# Substitutions in a minibinder modelled against a GIY-YIG nuclease family protein

The target was a GIY-YIG nuclease family protein from Hyphomicrobiales.

Target sequence: MRAFFVYILASHKNGTLYTGVTSDLRRRAFEHREGLSDFTNRHQVKRLVFMEEHATAASAIKREKAIKSWPRQWKIALIEKENPEWFDLYRQLNR

Starting binder sequence: DEVKEFNIEIKLTLKNGDKVTIYVYSGGMEDDDELITITFIAVDENDNELLLKFIDIDLEKQKLTKKELKKLIKKFIEKVKKLQ

Here is the predicted structure of the unmutated complex.
Amino acid sequence: MRAFFVYILASHKNGTLYTGVTSDLRRRAFEHREGLSDFTNRHQVKRLVFMEEHATAASAIKREKAIKSWPRQWKIALIEKENPEWFDLYRQLNR
Amino acid sequence: DEVKEFNIEIKLTLKNGDKVTIYVYSGGMEDDDELITITFIAVDENDNELLLKFIDIDLEKQKLTKKELKKLIKKFIEKVKKLQ
């Protein structure tokens, strides 16, 4: 069964952030990278810097909504806990 | 009349008895309340995804009213019903 993912995209280290939820993180991240999402393409917010697996859509949505409401420093701390250099995590999705 | 922030849960029972939960919520870019992404997620009783859709709206160019949001939700529900 497919899990749900909360994810964060960034334009660059300490750059503009976009938070989302998806059941297919590889496909959704690819769509952003290829410019298929209007907003992230216009602002070049394409680097996958954080991902978090959730068993249910409700849990993922609640988490995403909470993250969106946080002060920026809390979002940065969340990213940097596992990814202090803000590396693009997309290649990790390619198995 | 206009909406920027919403988080809606809809529960349906389809004609065949299948139960579906639909989530519709606003999200998107940090620090820009005018650039929103509407996310639609439909799941079955076991939280398996049935349908997922994203709509990007620039509120400076296009107003999102409650009436328009209801129209978008209705369209998504119709797509969910056609998956059978």

All structures and effects on binding were computed with a model, not measured.

## The binder's strands and connecting loops

The first variant, L35V/T37L, altered the binder's third strand, where Leu35 rested on target Phe39 and Thr37 hydrogen-bonded to target Tyr18. It was predicted to bind more loosely than its parent, the best design so far. Val35 still met Phe39, but Leu37, lacking a hydroxyl, could only pack against Tyr18. Binder Tyr23 and Val43 also lost packing, so the sheet may have seated differently.

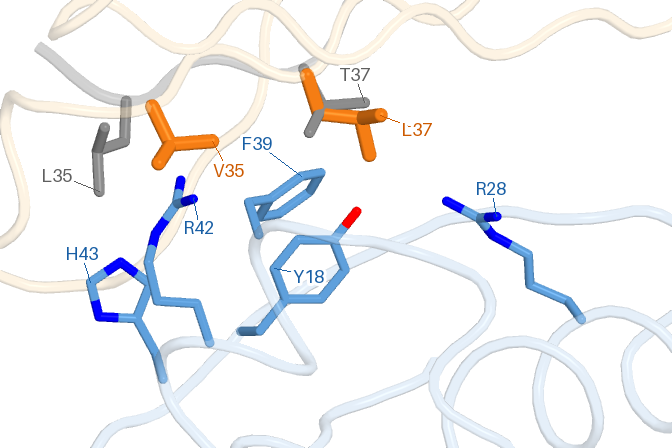
L35V/T37L near target Tyr18, Phe39 and Arg42, with old side chains in gray, new ones in orange and target residues in blue. Here and below, any dashes link polar atoms that lie close in one sampled model; the discussion ignores those that don't recur across predictions.

Y23I/D56V replaced a tyrosine lying across target Ala57, Ala58 and Ile61, and an aspartate hydrogen-bonded to target Ser37 and the Asp38 backbone. The pair appeared highly detrimental to predicted binding. No reliable complex emerged; losing either the broad ring or the hydrogen bonds could have been responsible.

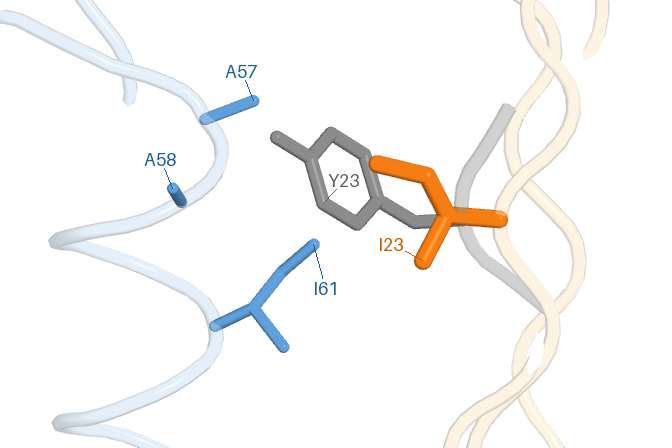
Y23I with target Ala57, Ala58 and Ile61.

E30D/D47Q changed two loops: Glu30 contacted target Leu17 and formed salt bridges with Arg72 and Lys75, while Asp47 touched target Thr56. In the parent, these substitutions seemed inconsequential for modelled binding and were not kept. The shorter Asp30 traded Arg72 for target Lys68 and hydrogen-bonded to Thr19, and Gln47 bonded to the target's Ala57 backbone. This basic patch apparently offered an acid alternative partners.

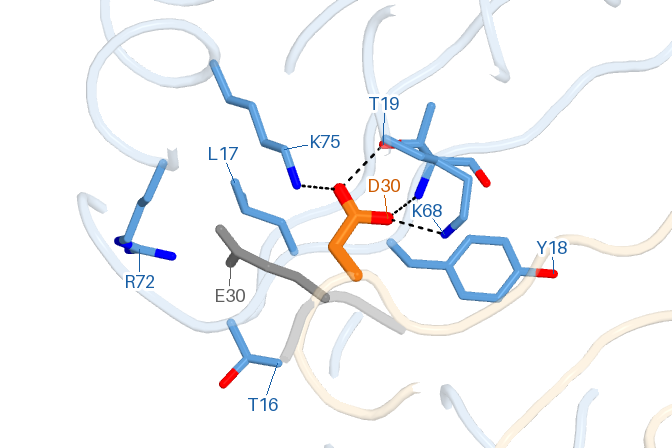
E30D with target Leu17, Thr19, Lys68, Arg72 and Lys75.

T37F/V43A removed the hydroxyl bonded to target Tyr18 and shortened the valine that met target Phe4. Computed binding was far looser than the parent's. The binder could not be placed with confidence, possibly because Phe37 crowded the interface or Ala43 left a gap.

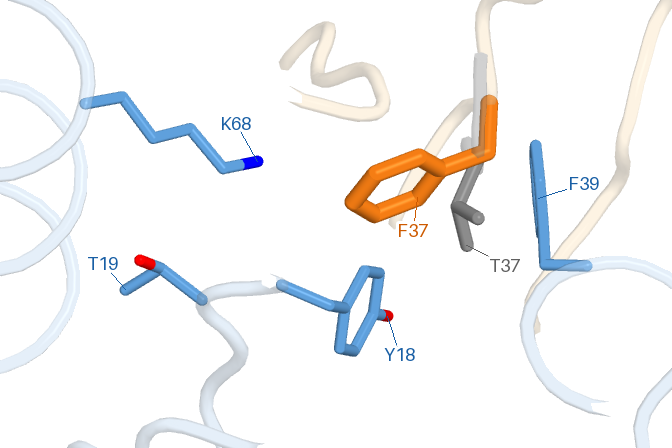
T37F with target Tyr18, Thr19, Phe39 and Lys68.

I36F/D47W introduced aromatics at Ile36, which only grazed target Phe39, and Asp47, beside target Thr56. The combination looked strongly detrimental in the prediction. No dependable arrangement was found, leaving it unclear whether either ring disturbed the interface or the binder's own fold.

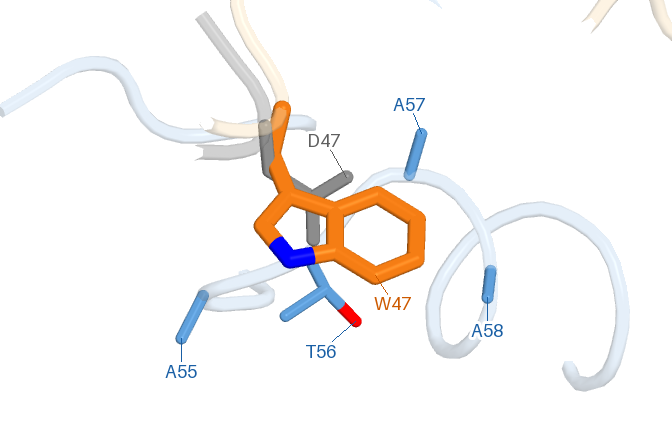
D47W with target Ala55, Thr56, Ala57 and Ala58.

## Along binder strands 3 and 4

L35W enlarged the leucine on target Phe39. Placed in the parent, it seemed unfavorable to predicted binding. Trp35 additionally reached target Arg42, but binder Asp56 lost its bond to the target's Asp38 backbone and binder Asp58 left Phe39. The indole probably gained contact at its neighbors' expense.

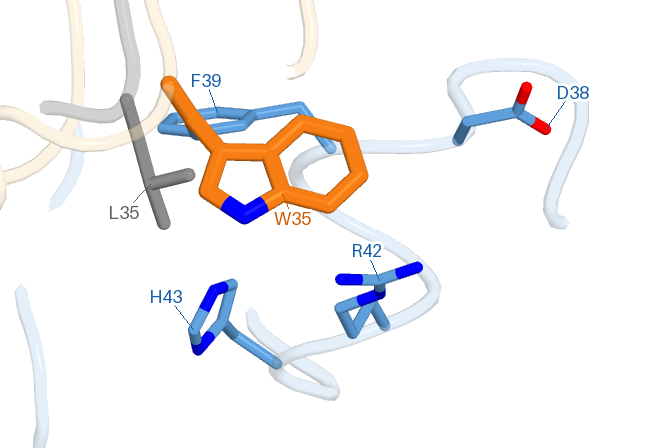
L35W with target Asp38, Phe39, Arg42 and His43.

N7I/E49Q replaced an asparagine at the fringe of target Ile61 and Lys65, and a glutamate hydrogen-bonded to target Ser23. The variant was expected to bind less tightly than the parent. Ile7 packed against both nearby residues and Gln49 kept the hydrogen bond, so the contacts did not explain the decline.

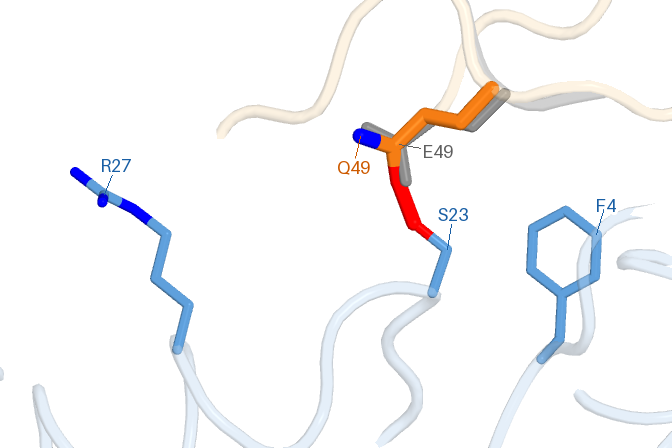
E49Q with target Phe4, Ser23 and Arg27.

E30D/I41E shortened the glutamate paired with target Arg72 and Lys75, and put a charge in place of the isoleucine touching target Phe4 and Ile61. It appeared very damaging to modelled binding, and no credible complex formed. Because E30D had been tolerated alongside D47Q, a carboxylate in this hydrophobic site was the likelier cause.

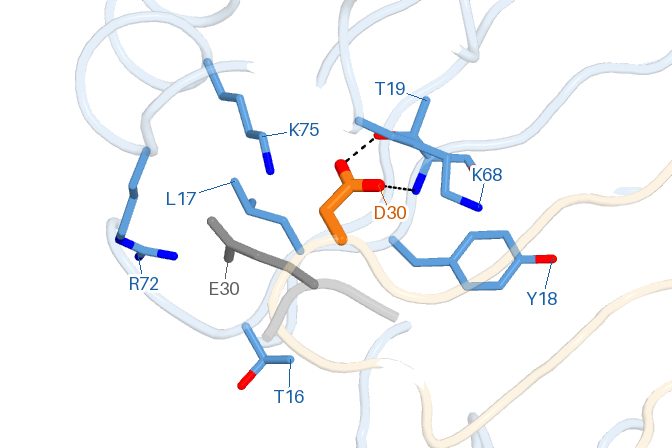
E30D with target Leu17, Lys68, Arg72 and Lys75.

I41S alone gave the same position, between target Phe4 and Ile61, a small uncharged side chain. This seemed strongly unfavorable to computed binding, and the binder's placement was again uncertain. Together with the glutamate result, it suggested that position 41 needed nonpolar bulk.

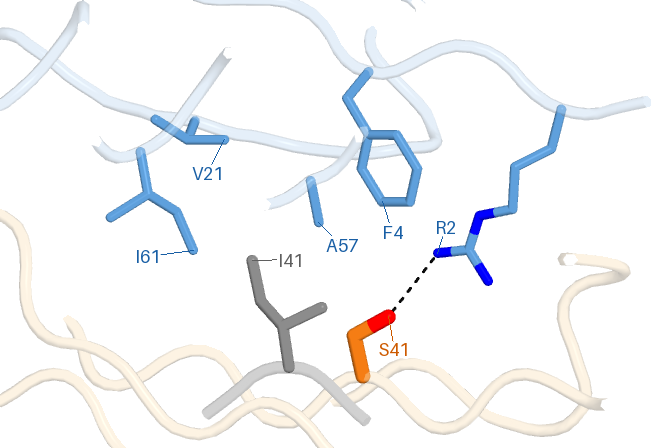
I41S with target Phe4, Val21, Ala57 and Ile61.

F54L/D58L altered the fourth strand, where Phe54 lay against target Arg28 and Asp58 touched target Phe39 while pairing with Arg42. Predicted binding was weaker than the parent's. Leu54 still met Arg28, but Leu58 scarcely reached Arg42. The lost salt bridge, or the loss of a flat ring against arginine, could have accounted for this.

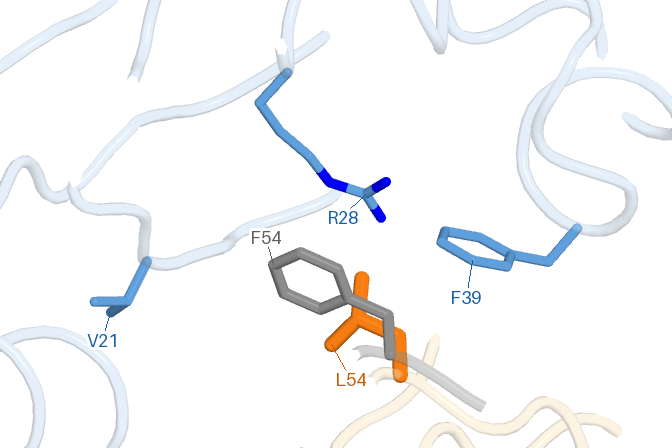
F54L with target Val21, Arg28 and Phe39.

E5M/G27S changed two residues with marginal contacts, Glu5 near target Lys68 and Gly27 near target Glu64 and Lys68. The pair appeared detrimental in the model. Ser27 packed against Lys68, Met5 found no stable partner, and binder Met29 moved off target Tyr18. Removing an acid near lysine, or restricting a flexible glycine, may have been costly.

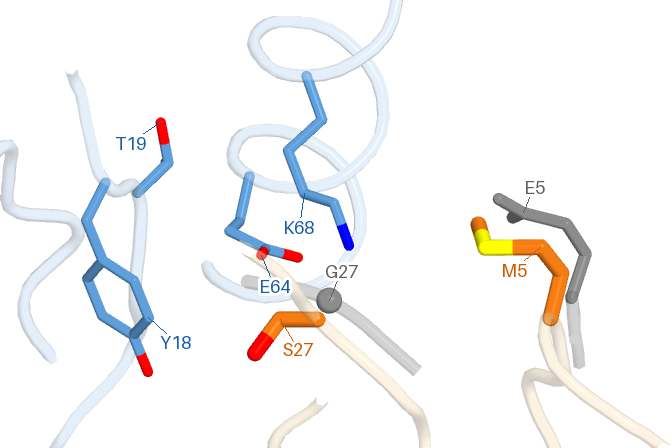
E5M/G27S with target Tyr18, Thr19, Glu64 and Lys68.

D56S removed the carboxylate bonded to target Ser37 and the Asp38 backbone. It seemed to weaken the parent's predicted binding. Ser56 kept the aspartate's packing on target Phe39 but made neither hydrogen bond, probably because it was too short.

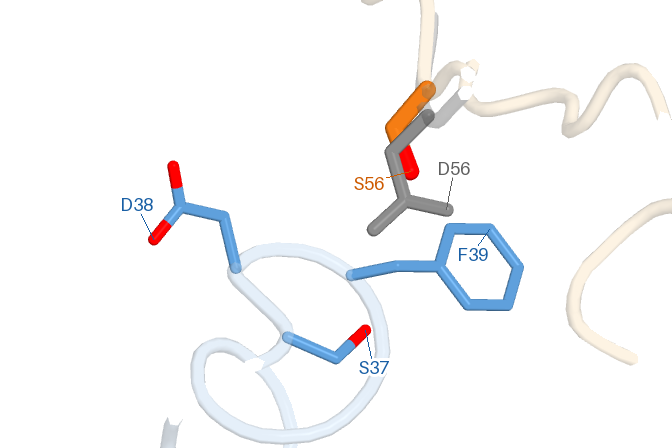
D56S with target Ser37, Asp38 and Phe39.

## Binder strand 2 and the adjoining loop

Y25M exchanged the ring on target Ile61 for a flexible nonpolar chain. Computed binding was on par with the parent's, and the substitution was not retained. Met25 also packed on Ile61, suggesting that hydrophobic contact sufficed in this background.

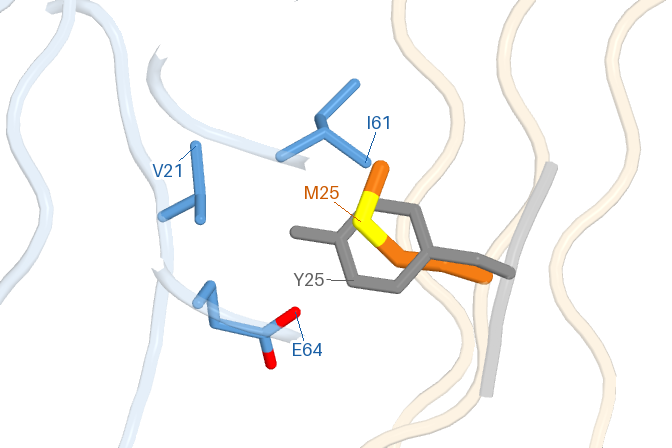
Y25M with target Val21, Ile61 and Glu64.

M29E placed an acid at the loop position that touched target Tyr18 and His43. It appeared beneficial to predicted binding, and this variant became the parent. Glu29 stayed on Tyr18, reached target Phe39, bonded to the Thr19 backbone and formed salt bridges with Lys68 and Lys75. Binder Asn7 and Tyr25 gained hydrogen bonds to target Lys65 and Glu64, respectively, although binder Glu30 left target Leu17. Charge complementarity with the lysines, which methionine could not provide, was the likely benefit.

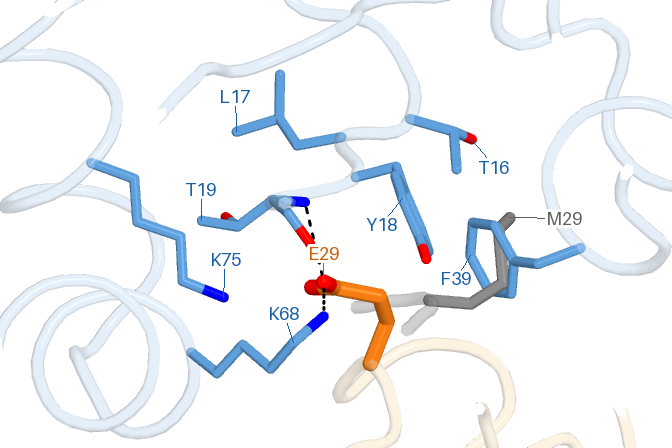
M29E with target Tyr18, Thr19, Phe39, Lys68 and Lys75.

D31M/V43D changed residues making only light contact in this parent, Asp31 with target Thr16 and Leu17, and Val43 with target Phe4 and Ala57. The pair seemed highly unfavorable to modelled binding. No trustworthy complex was obtained; a charge beside the hydrophobic Phe4 was a plausible cause, though the loss of the loop acid could not be excluded.

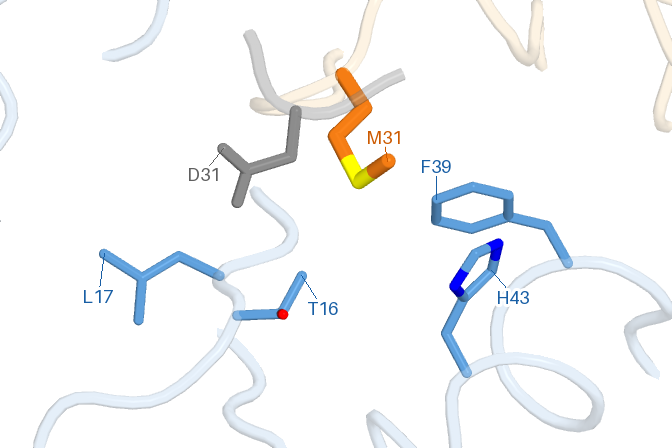
D31M with target Thr16, Leu17, Phe39 and His43.

Y23W/Y25R replaced Tyr23, on target Ala57 and Ile61, and Tyr25, now spanning target Ile61, Glu64 and Lys65. Predicted binding was far looser than the parent's. Trp23 added target Ala58, and Arg25 formed a salt bridge with Glu64 but no longer packed on Glu64 or Lys65. Binder Asn7 also lost its bond to Lys65. A positive charge may have been unwelcome near the target's lysines.

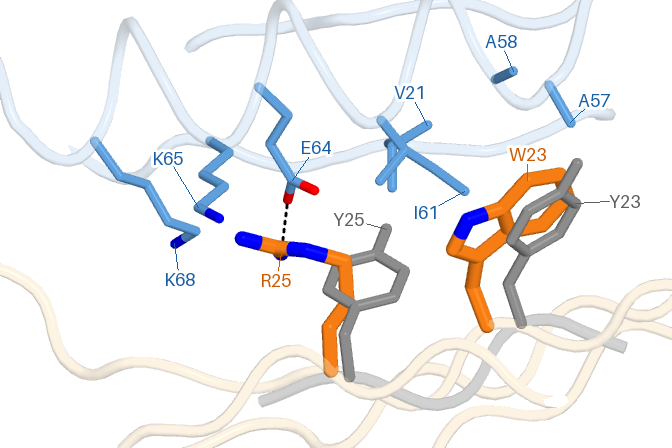
Y23W/Y25R with target Ala57, Ala58, Ile61, Glu64 and Lys65.

Y25R/L35T again replaced the tyrosine on target Ile61, Glu64 and Lys65, together with the leucine now covering target Asp38, Phe39 and Arg42. It appeared severely detrimental in the prediction. The model settled on no convincing complex, and the smaller, polar Thr35 may have compounded an effect of the arginine.

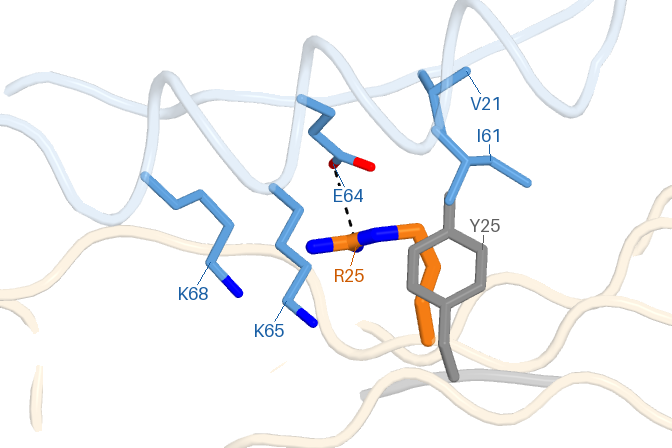
Y25R with target Ile61, Glu64, Lys65 and Lys68.

Y25R/N48Y combined the same substitution with one at Asn48, which brushed target Met1. In the parent, this seemed strongly unfavorable to computed binding. Tyr48 hardly touched target Arg2, while Arg25 again paired with target Glu64 and binder Asn7 again lost target Lys65. Although never tested alone, Y25R was common to three large predicted losses, implying that its salt bridge was a poor substitute for the tyrosine.

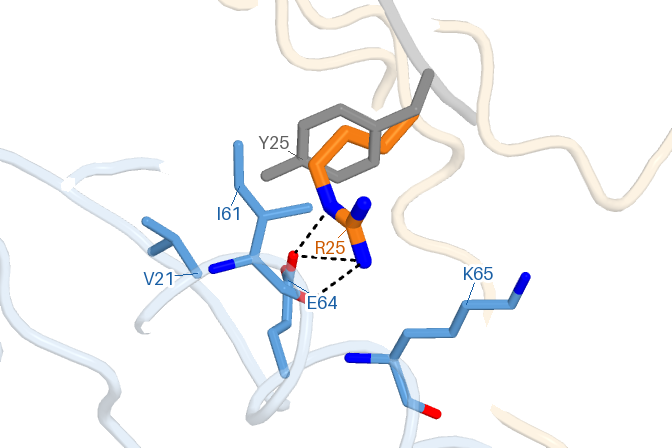
Y25R with target Val21, Ile61, Glu64 and Lys65.

Y23W/D31E enlarged the ring on target Ala57 and Ile61 and lengthened the acid at the edge of target Thr16 and Leu17. The variant was predicted to bind far more tightly than the parent and was kept. Trp23 extended over target Ala58 and Glu31 packed against Thr16, while binder Thr37 lost its bond to target Tyr18. The small alanines plausibly left room for an indole, whose earlier appearance had been confounded by Y25R, but neither substitution was isolated.

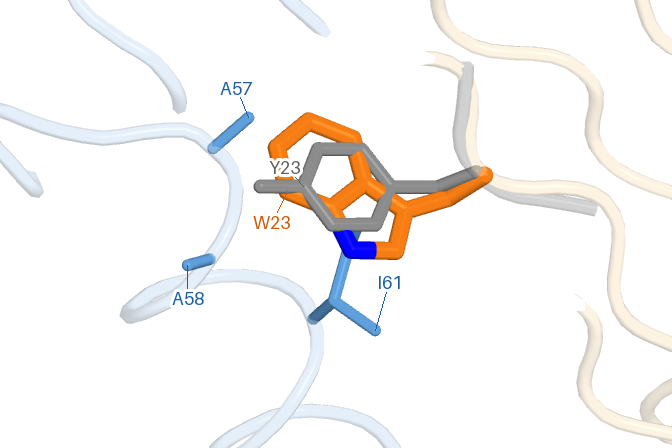
Y23W with target Ala57, Ala58 and Ile61.

## The interface as a whole

The best design carried Y23W/M29E/D31E. Its interface was modelled with confidence, and its predicted binding far exceeded that of the starting design.

Final binder sequence: DEVKEFNIEIKLTLKNGDKVTIWVYSGGEEEDDELITITFIAVDENDNELLLKFIDIDLEKQKLTKKELKKLIKKFIEKVKKLQ

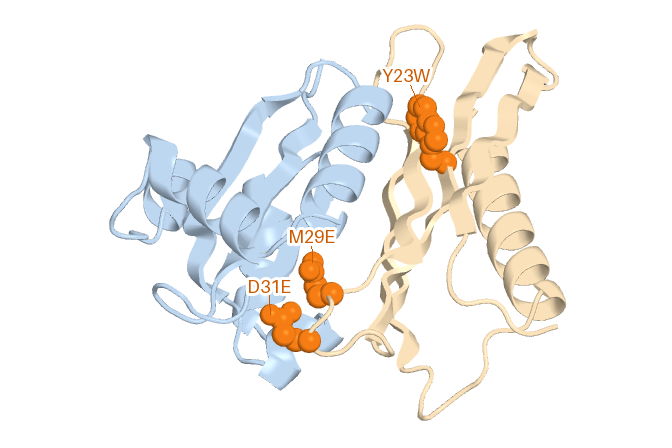
The final complex, with the target in pale blue, the binder in pale orange and side chains that differ from the start as orange spheres.

The predictions favored a hydrophobic center on the binder's sheet: a broad aromatic at position 23 over target Ala57, Ala58 and Ile61, a bulky nonpolar residue at 41 against Ile61, and valine at 43 beside target Phe4. Tyrosine suited position 25, with methionine comparable in the starting background, and leucine suited position 35 on target Phe39.

Around this center, the predictions favored acids. The clearest case was binder Glu29 facing target Lys68 and Lys75, followed by binder Asp56 bonding to target Ser37 and the Asp38 backbone. Binder Glu31 near target Thr16 and binder Asp58 opposite target Arg42 were supported only by paired substitutions.

The model disfavored polar residues at binder position 41, tryptophan at 35 and serine at 56. Less directly, it argued against arginine at 25, an acid at 43 and large nonpolar groups at 37. Added contacts, including a new salt bridge, often failed to improve predicted binding when existing ones were lost.